Student: The target is a DUF427 domain-containing protein from Phyllobacteriaceae: MDSGITIQPYSHPVTVRFHDVVIASTERALELLEPGHNPVLYIPFEDIYFVHLEKTDTSTKCPWKGTASYWRVRGQGESAKDAMWAYEDPLPDMGAIRAHGAFDPQKVTFE

The starting binder is a nanobody: EVQLVESGGGLVQPGGSLRLSCAASGFLFRFFFMSWVRQAPGKGLEWIGRIQSEGDTKYNPSLKSLVTISRDNSKNTLYLQMNSLRAEDTATYYCAREYDAGDDPLAGLDIWGQGTTVTVSS

Structure prediction before any mutation:
């Protein structure tokens, strides 16, 4: 059962903002390609400013990646629930995205 | 600001050709599937087709022979080439960003341009 998922380096600078607050800044993102879906950037936790994030009790399952945990983002008196997700214990084939977070493009801005 | 701006519309004679452009800004264009949608006067929205981040396309079967969608990720620009135009192709043409590639080609479009009007008339 091949998911067709490819994970590859994205060696360009990426900044993630919530309003005017920088949530993440990296040159070491991973690009996850899944057939039929938009590519998704996965950003190393080391490059994410977790002071702006609060884990929620939202959880989802993906048959290929594992169980995702979710975080709310806060900044400038605003918040957005479940703006970041991560697979904290990914399935064996998805080990590369361990300790990486992905952001919802409807809730944050990528630059 | 996330923006999509269409251009290239205008008056064209039946049988003519026209290329529409859509300039994207404020997001990582290369990471999104994009669609073209049209709306003839007094009618509902009609999905034309979509293009994946890497360039693969899928078209509305009724329009497939008339249109070609392409993109230039280095210029953050989406294109719609239309050929052999007919009066019923008169419409406002919109580009749109896909957030979710679901089964309904219109339901997953989250950012829309203002549209550009094409009139096919002699």

Where do they meet?

Tutor: Every structure and every verdict on binding here is computed rather than measured. Numbering runs sequentially along each chain, not by an antibody scheme.

In the binder's CDR1 loop, Leu28 rests on target Phe110, Arg30 forms a salt bridge with target Glu31, and Phe31 lies against target Tyr10, Glu31, Pro39 and Leu41. Binder Phe32 meets target Pro105, while Phe33 covers the target loop from Gly36 to Asn38. Ser53 in CDR2 touches target Pro39. In CDR3, Glu98 and Tyr99 make backbone hydrogen bonds to target Asn38, Tyr99 also contacts target Asp104 through Gln106, and Asp110 hydrogen bonds to that glutamine.

Student: What does changing binder alanine 107 to arginine do?

Tutor: It ranks worse, so the starting design stays. Ala107 in CDR3 has no steady target contact, yet the variant cannot be placed confidently on the target. The contacts do not explain why.

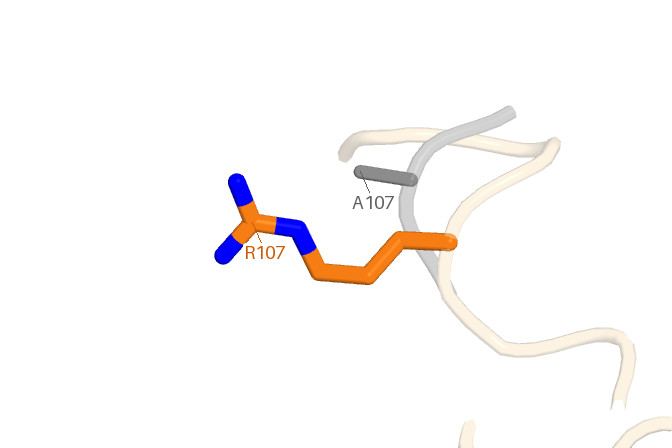
Alanine 107 to arginine, with the old side chain gray and the new orange; target residues, blue in close-ups, are too distant to appear. Throughout, dashed lines are the polar contacts of just the one model drawn; the description keeps to bonds found in a majority of the models.

Student: What about binder phenylalanine 31 to leucine with glutamate 98 to valine?

Tutor: This ranks better and becomes the best design so far. Leu31 keeps target Pro39 and Leu41 but gives up Tyr10 and Glu31, while Val98 preserves the backbone bond to target Asn38. This variant alone cannot tell us which substitution helps.

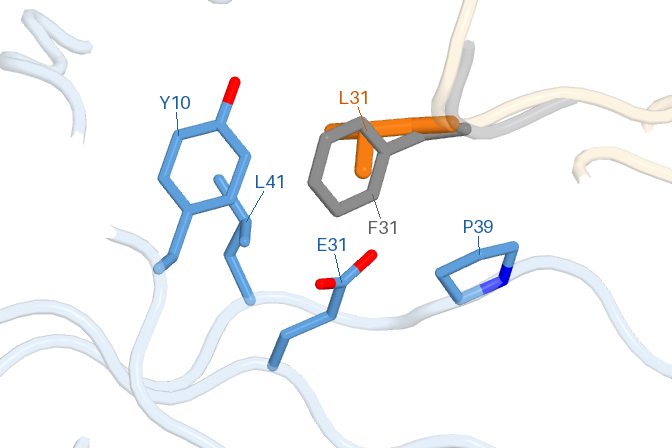
Phenylalanine 31 to leucine beside target Tyr10, Glu31, Pro39 and Leu41.

Student: Building on that, binder aspartate 103 to proline?

Tutor: A large predicted loss. Asp103 has no stable target partner, but the pose becomes uncertain. Proline restricts the backbone and may distort CDR3.

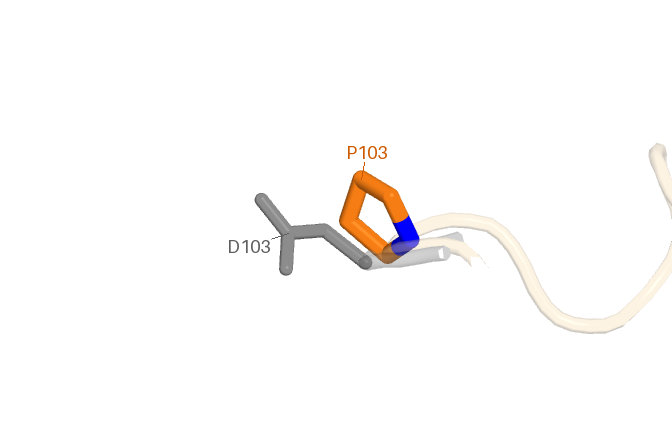
Aspartate 103 to proline, with no target residue nearby.

Student: Binder leucine 31 to asparagine, plus lysine 58 to aspartate?

Tutor: The pair ranks far worse, with no reliable pose. Polar asparagine plausibly suits target Pro39 and Leu41 less than leucine does. Lys58 in CDR2 has no steady contact, though its charge reversal could also matter.

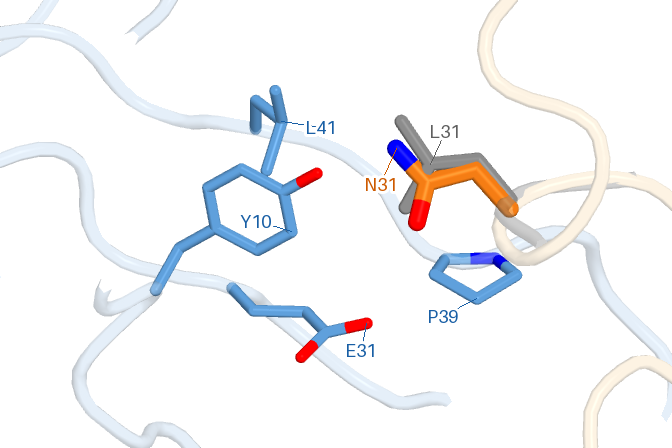
Leucine 31 to asparagine, laid onto the earlier pose, with target Tyr10, Glu31, Pro39 and Leu41.

Student: And binder aspartate 103 to glutamate?

Tutor: The ranking is essentially unchanged, and Asp103 stays. Neither residue steadily contacts the target, and glutamate keeps the charge without proline's backbone constraint.

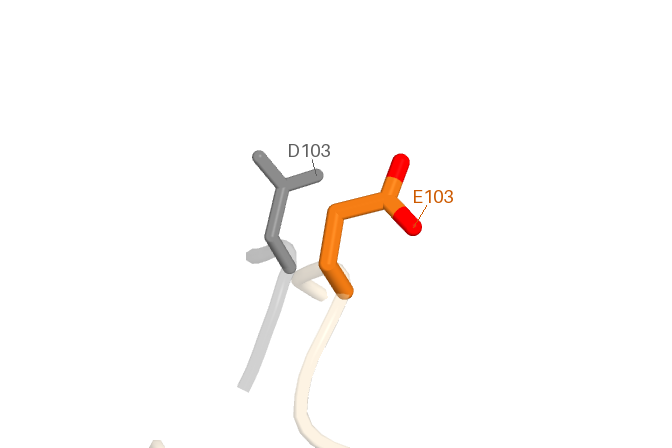
Aspartate 103 to glutamate, with no target residue in range.

Student: How does binder glycine 26 to methionine fare with tyrosine 99 to arginine?

Tutor: It is expected to hurt greatly. Gly26 only grazes target Thr109 and Phe110, whereas Tyr99 bonds to target Asn38 and leans on Gln106. Trading its ring for a flexible, charged chain may spoil that fit, but the new pose is uncertain and either substitution could be responsible.

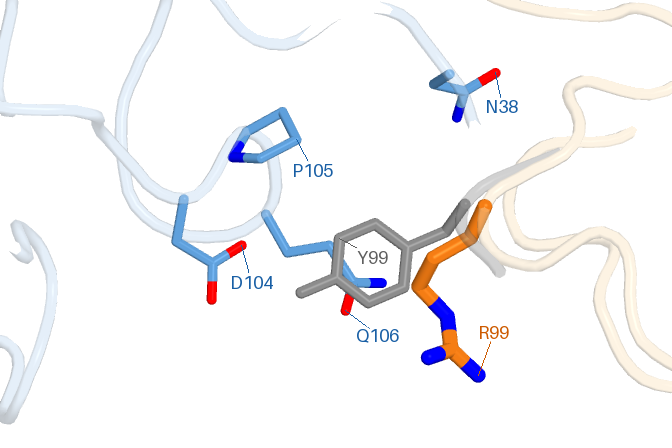
Tyrosine 99 to arginine near target Asn38, Asp104, Pro105 and Gln106.

Student: Binder phenylalanine 27 to tyrosine, with tyrosine 99 to threonine?

Tutor: This ranks far worse too, without a dependable placement. Phe27 merely brushes target Phe110. Losing the Tyr99 ring beside target Gln106 is a shared suspect, though neither variant isolates it.

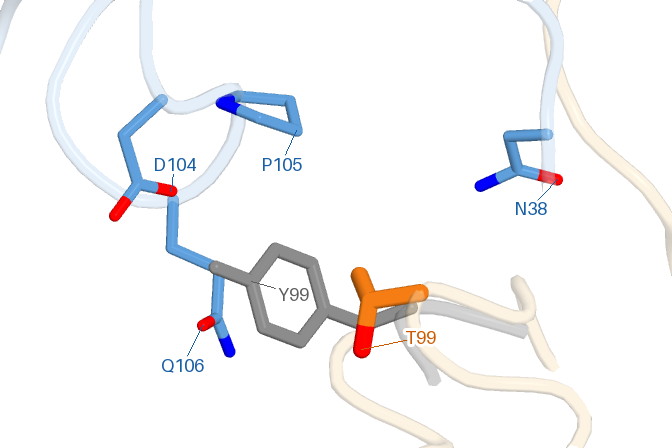
Tyrosine 99 to threonine near target Asn38, Asp104, Pro105 and Gln106.

Student: Suppose binder phenylalanine 33 to tyrosine accompanies tyrosine 99 to arginine.

Tutor: The predicted loss is large. Both original residues make backbone bonds to target Asn38, so changing them together may disturb the fit around that loop. The new contacts cannot be read confidently.

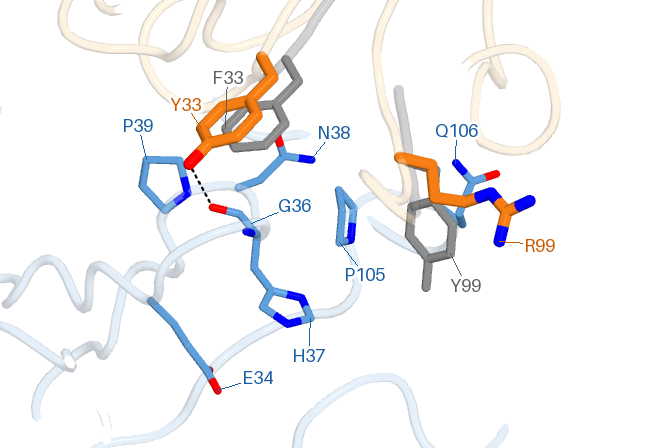
Phenylalanine 33 to tyrosine and tyrosine 99 to arginine, with target Gly36 through Pro39, Pro105 and Gln106.

Student: Binder glycine 26 to tyrosine and leucine 31 to histidine?

Tutor: They rank far worse, and no clear pose emerges. Histidine is more polar than the leucine lying on target Pro39 and Leu41, while tyrosine adds bulk where glycine has no side chain. Either might interfere.

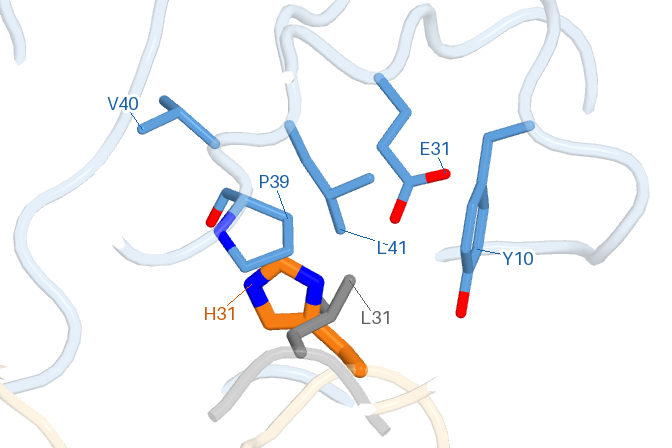
Leucine 31 to histidine among target Tyr10, Glu31, Pro39, Val40 and Leu41.

Student: What of binder phenylalanine 32 to glutamine with valine 98 to serine?

Tutor: That is expected to hurt badly, and the placement is unreliable. Both substitutions replace hydrophobic side chains with polar ones. Losing the ring against target Pro105 may matter, as may changing the residue that bonds to target Asn38.

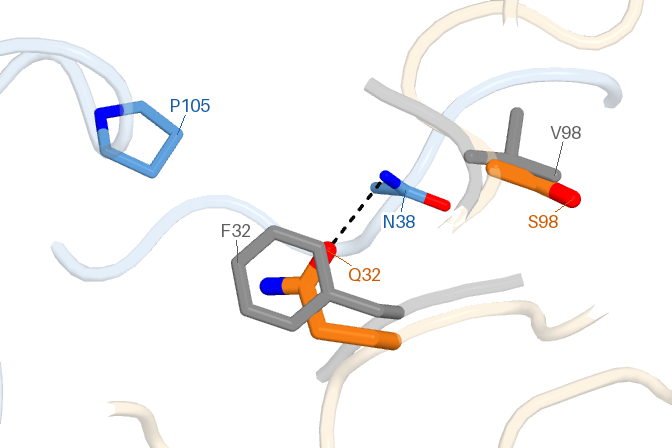
Phenylalanine 32 to glutamine and valine 98 to serine, with target Asn38 and Pro105.

Student: Binder leucine 31 to isoleucine, together with arginine 97 to tyrosine?

Tutor: Another large predicted loss, with the pose unresolved. Isoleucine branches nearer the backbone and may sit awkwardly against target Pro39 and Leu41. Arg97 only skims target Pro105, but could support the shape of CDR3.

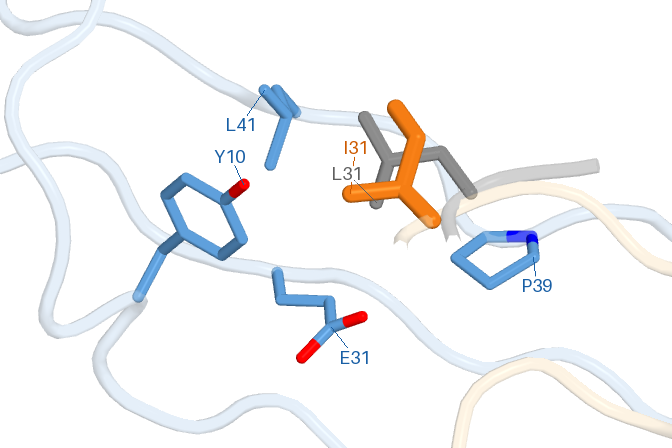
Leucine 31 to isoleucine beside target Tyr10, Glu31, Pro39 and Leu41.

Student: Binder phenylalanine 33 to asparagine and aspartate 110 to tyrosine?

Tutor: This variant ranks far worse and lacks a trustworthy pose. It removes the ring covering target Gly36 through Asn38 and enlarges the residue against target Gln106. Those effects cannot be separated.

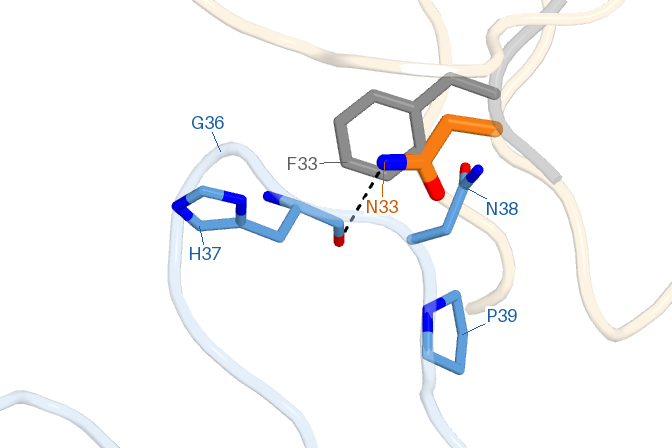
Phenylalanine 33 to asparagine beside target Gly36, His37, Asn38 and Pro39.

Student: What about binder leucine 28 to tryptophan alone?

Tutor: It is expected to hurt a great deal. Leu28 nestles against Phe110 and Glu111 on a target strand. With tryptophan the placement becomes doubtful, suggesting too little room for its double ring.

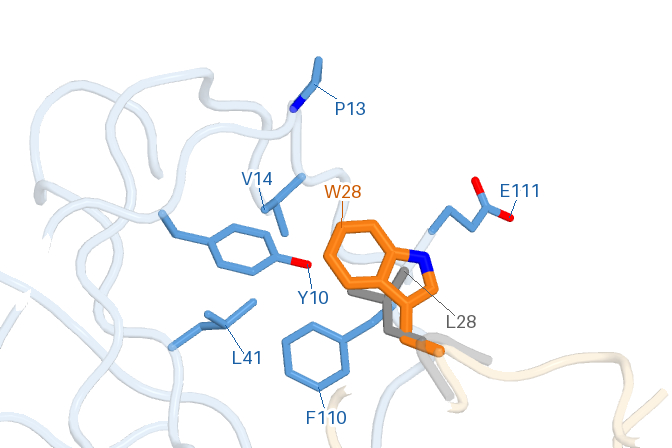
Leucine 28 to tryptophan, with target residues including Tyr10, Leu41, Phe110 and Glu111.

Student: Binder aspartate 100 to serine with alanine 101 to valine?

Tutor: A predicted gain, and both carry forward into the best design so far. Position 100 has no steady contact before or after, and Val101, like alanine, just grazes target Gly36. The contacts leave this gain unexplained.

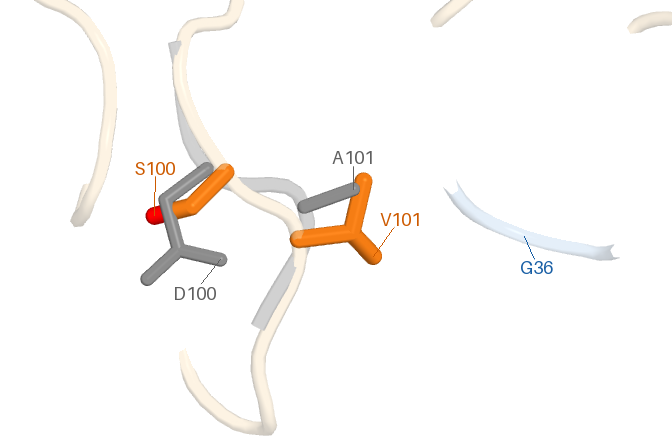
Aspartate 100 to serine and alanine 101 to valine, with target Gly36.

Student: What if we revert binder valine 98 to glutamate?

Tutor: It ranks far worse, with no convincing pose, so Val98 stays. This isolates valine's value in the current design. Both residues can make the backbone bond to target Asn38, so the difference probably lies in the side chain, perhaps in how it supports CDR3.

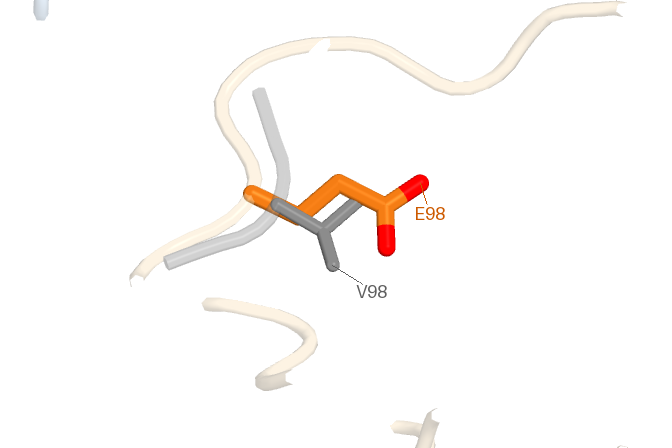
Valine 98 to glutamate, with no target residue close enough to draw.

Student: And reverting binder leucine 31 to phenylalanine?

Tutor: That is expected to help, giving a new best design so far. The ring regains target Tyr10 and Glu31 while keeping Pro39 and Leu41, apparently filling the patch more fully. Elsewhere, binder Tyr99 gains contact with target Asp104, and binder Leu28 loses target Glu111. The earlier paired gain therefore probably comes from Val98.

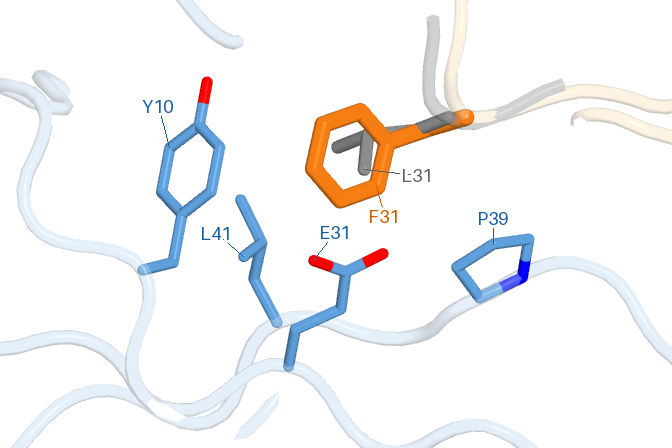
Leucine 31 to phenylalanine beside target Tyr10, Glu31, Pro39 and Leu41.

Student: How does binder aspartate 103 to proline fare in this design?

Tutor: Again it ranks far worse, and the pose is uncertain. With no steady contact to lose, and glutamate tolerated earlier, backbone restriction remains a reasonable inference.

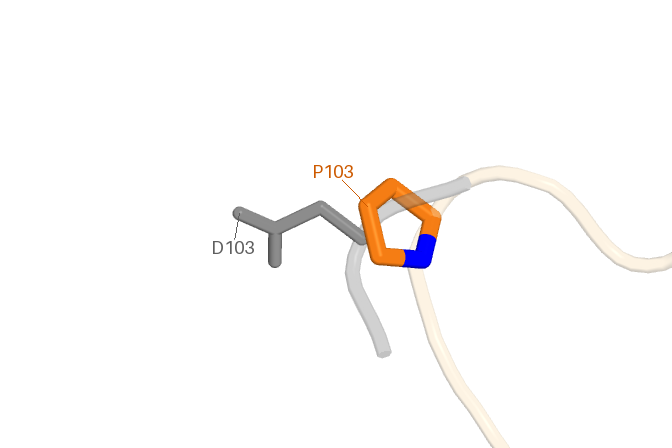
Aspartate 103 to proline, with no target residue within reach.

Student: Binder phenylalanine 31 to isoleucine?

Tutor: A large predicted loss. Ile31 still touches target Tyr10, Pro39 and Leu41, but not Glu31. Binder Arg30 loses its salt bridge and meets target His12 instead. Binder Tyr99 stops packing against target Asp104, and binder Asp110 loses its hydrogen bond to target Gln106. Shape here seems to affect the wider interface.

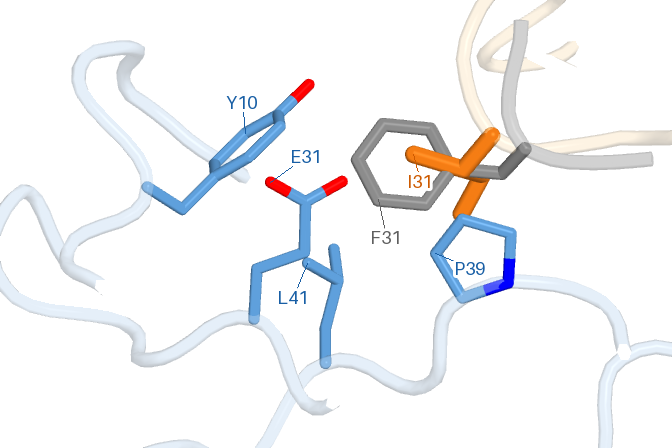
Phenylalanine 31 to isoleucine beside target Tyr10, Glu31, Pro39 and Leu41.

Student: Binder arginine 30 to glutamate?

Tutor: It ranks far worse. The salt bridge with target Glu31 gives way to a hydrogen bond with target Tyr10, and binder Tyr99 loses its packing against target Asp104. The new bond probably cannot make up for placing like charges near each other.

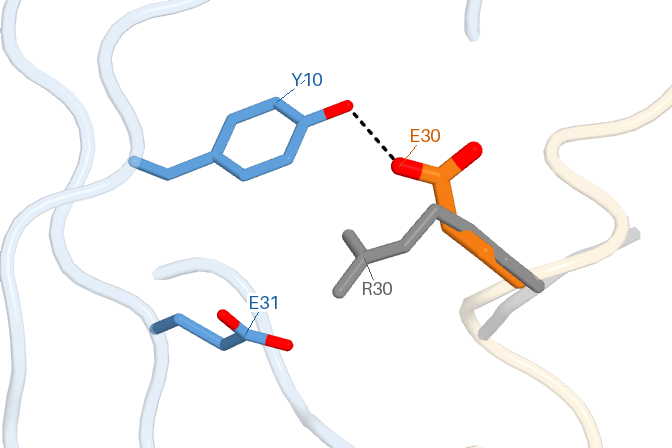
Arginine 30 to glutamate near target Tyr10 and Glu31.

Student: Which design is best overall?

Tutor: The one combining glutamate 98 to valine, aspartate 100 to serine and alanine 101 to valine. It ranks far better than the start, with a confidently predicted interface: EVQLVESGGGLVQPGGSLRLSCAASGFLFRFFFMSWVRQAPGKGLEWIGRIQSEGDTKYNPSLKSLVTISRDNSKNTLYLQMNSLRAEDTATYYCARVYSVGDDPLAGLDIWGQGTTVTVSS

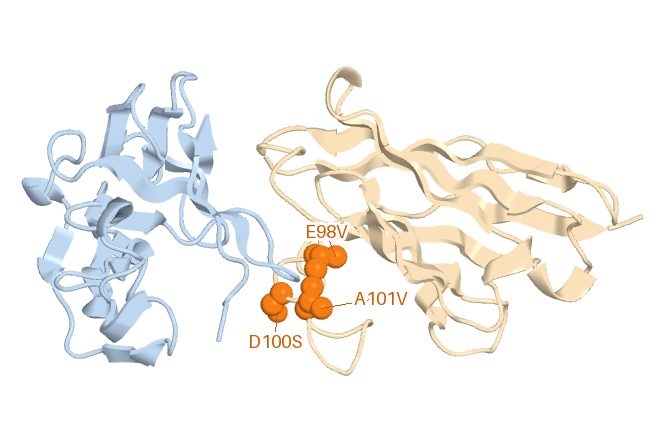
The final complex, with the target pale blue, the binder pale orange and side chains that differ from the start as orange spheres.

Student: So what does this target want from a binder?

Tutor: The predictions favor positively charged Arg30 opposite target Glu31, aromatic Phe31 across target Tyr10, Pro39 and Leu41, and moderately sized Leu28 on target Phe110. They also favor keeping the rings of binder Phe32, Phe33 and Tyr99 against the target loops around Asn38 and Pro105, although that evidence comes only from paired substitutions.

In CDR3 they prefer small, hydrophobic Val98, and Ser100 with Val101 as a pair, even though the contacts hardly change. The binder choices to avoid are glutamate at 30 or 98, isoleucine at 31, tryptophan at 28, proline at 103 and arginine at 107.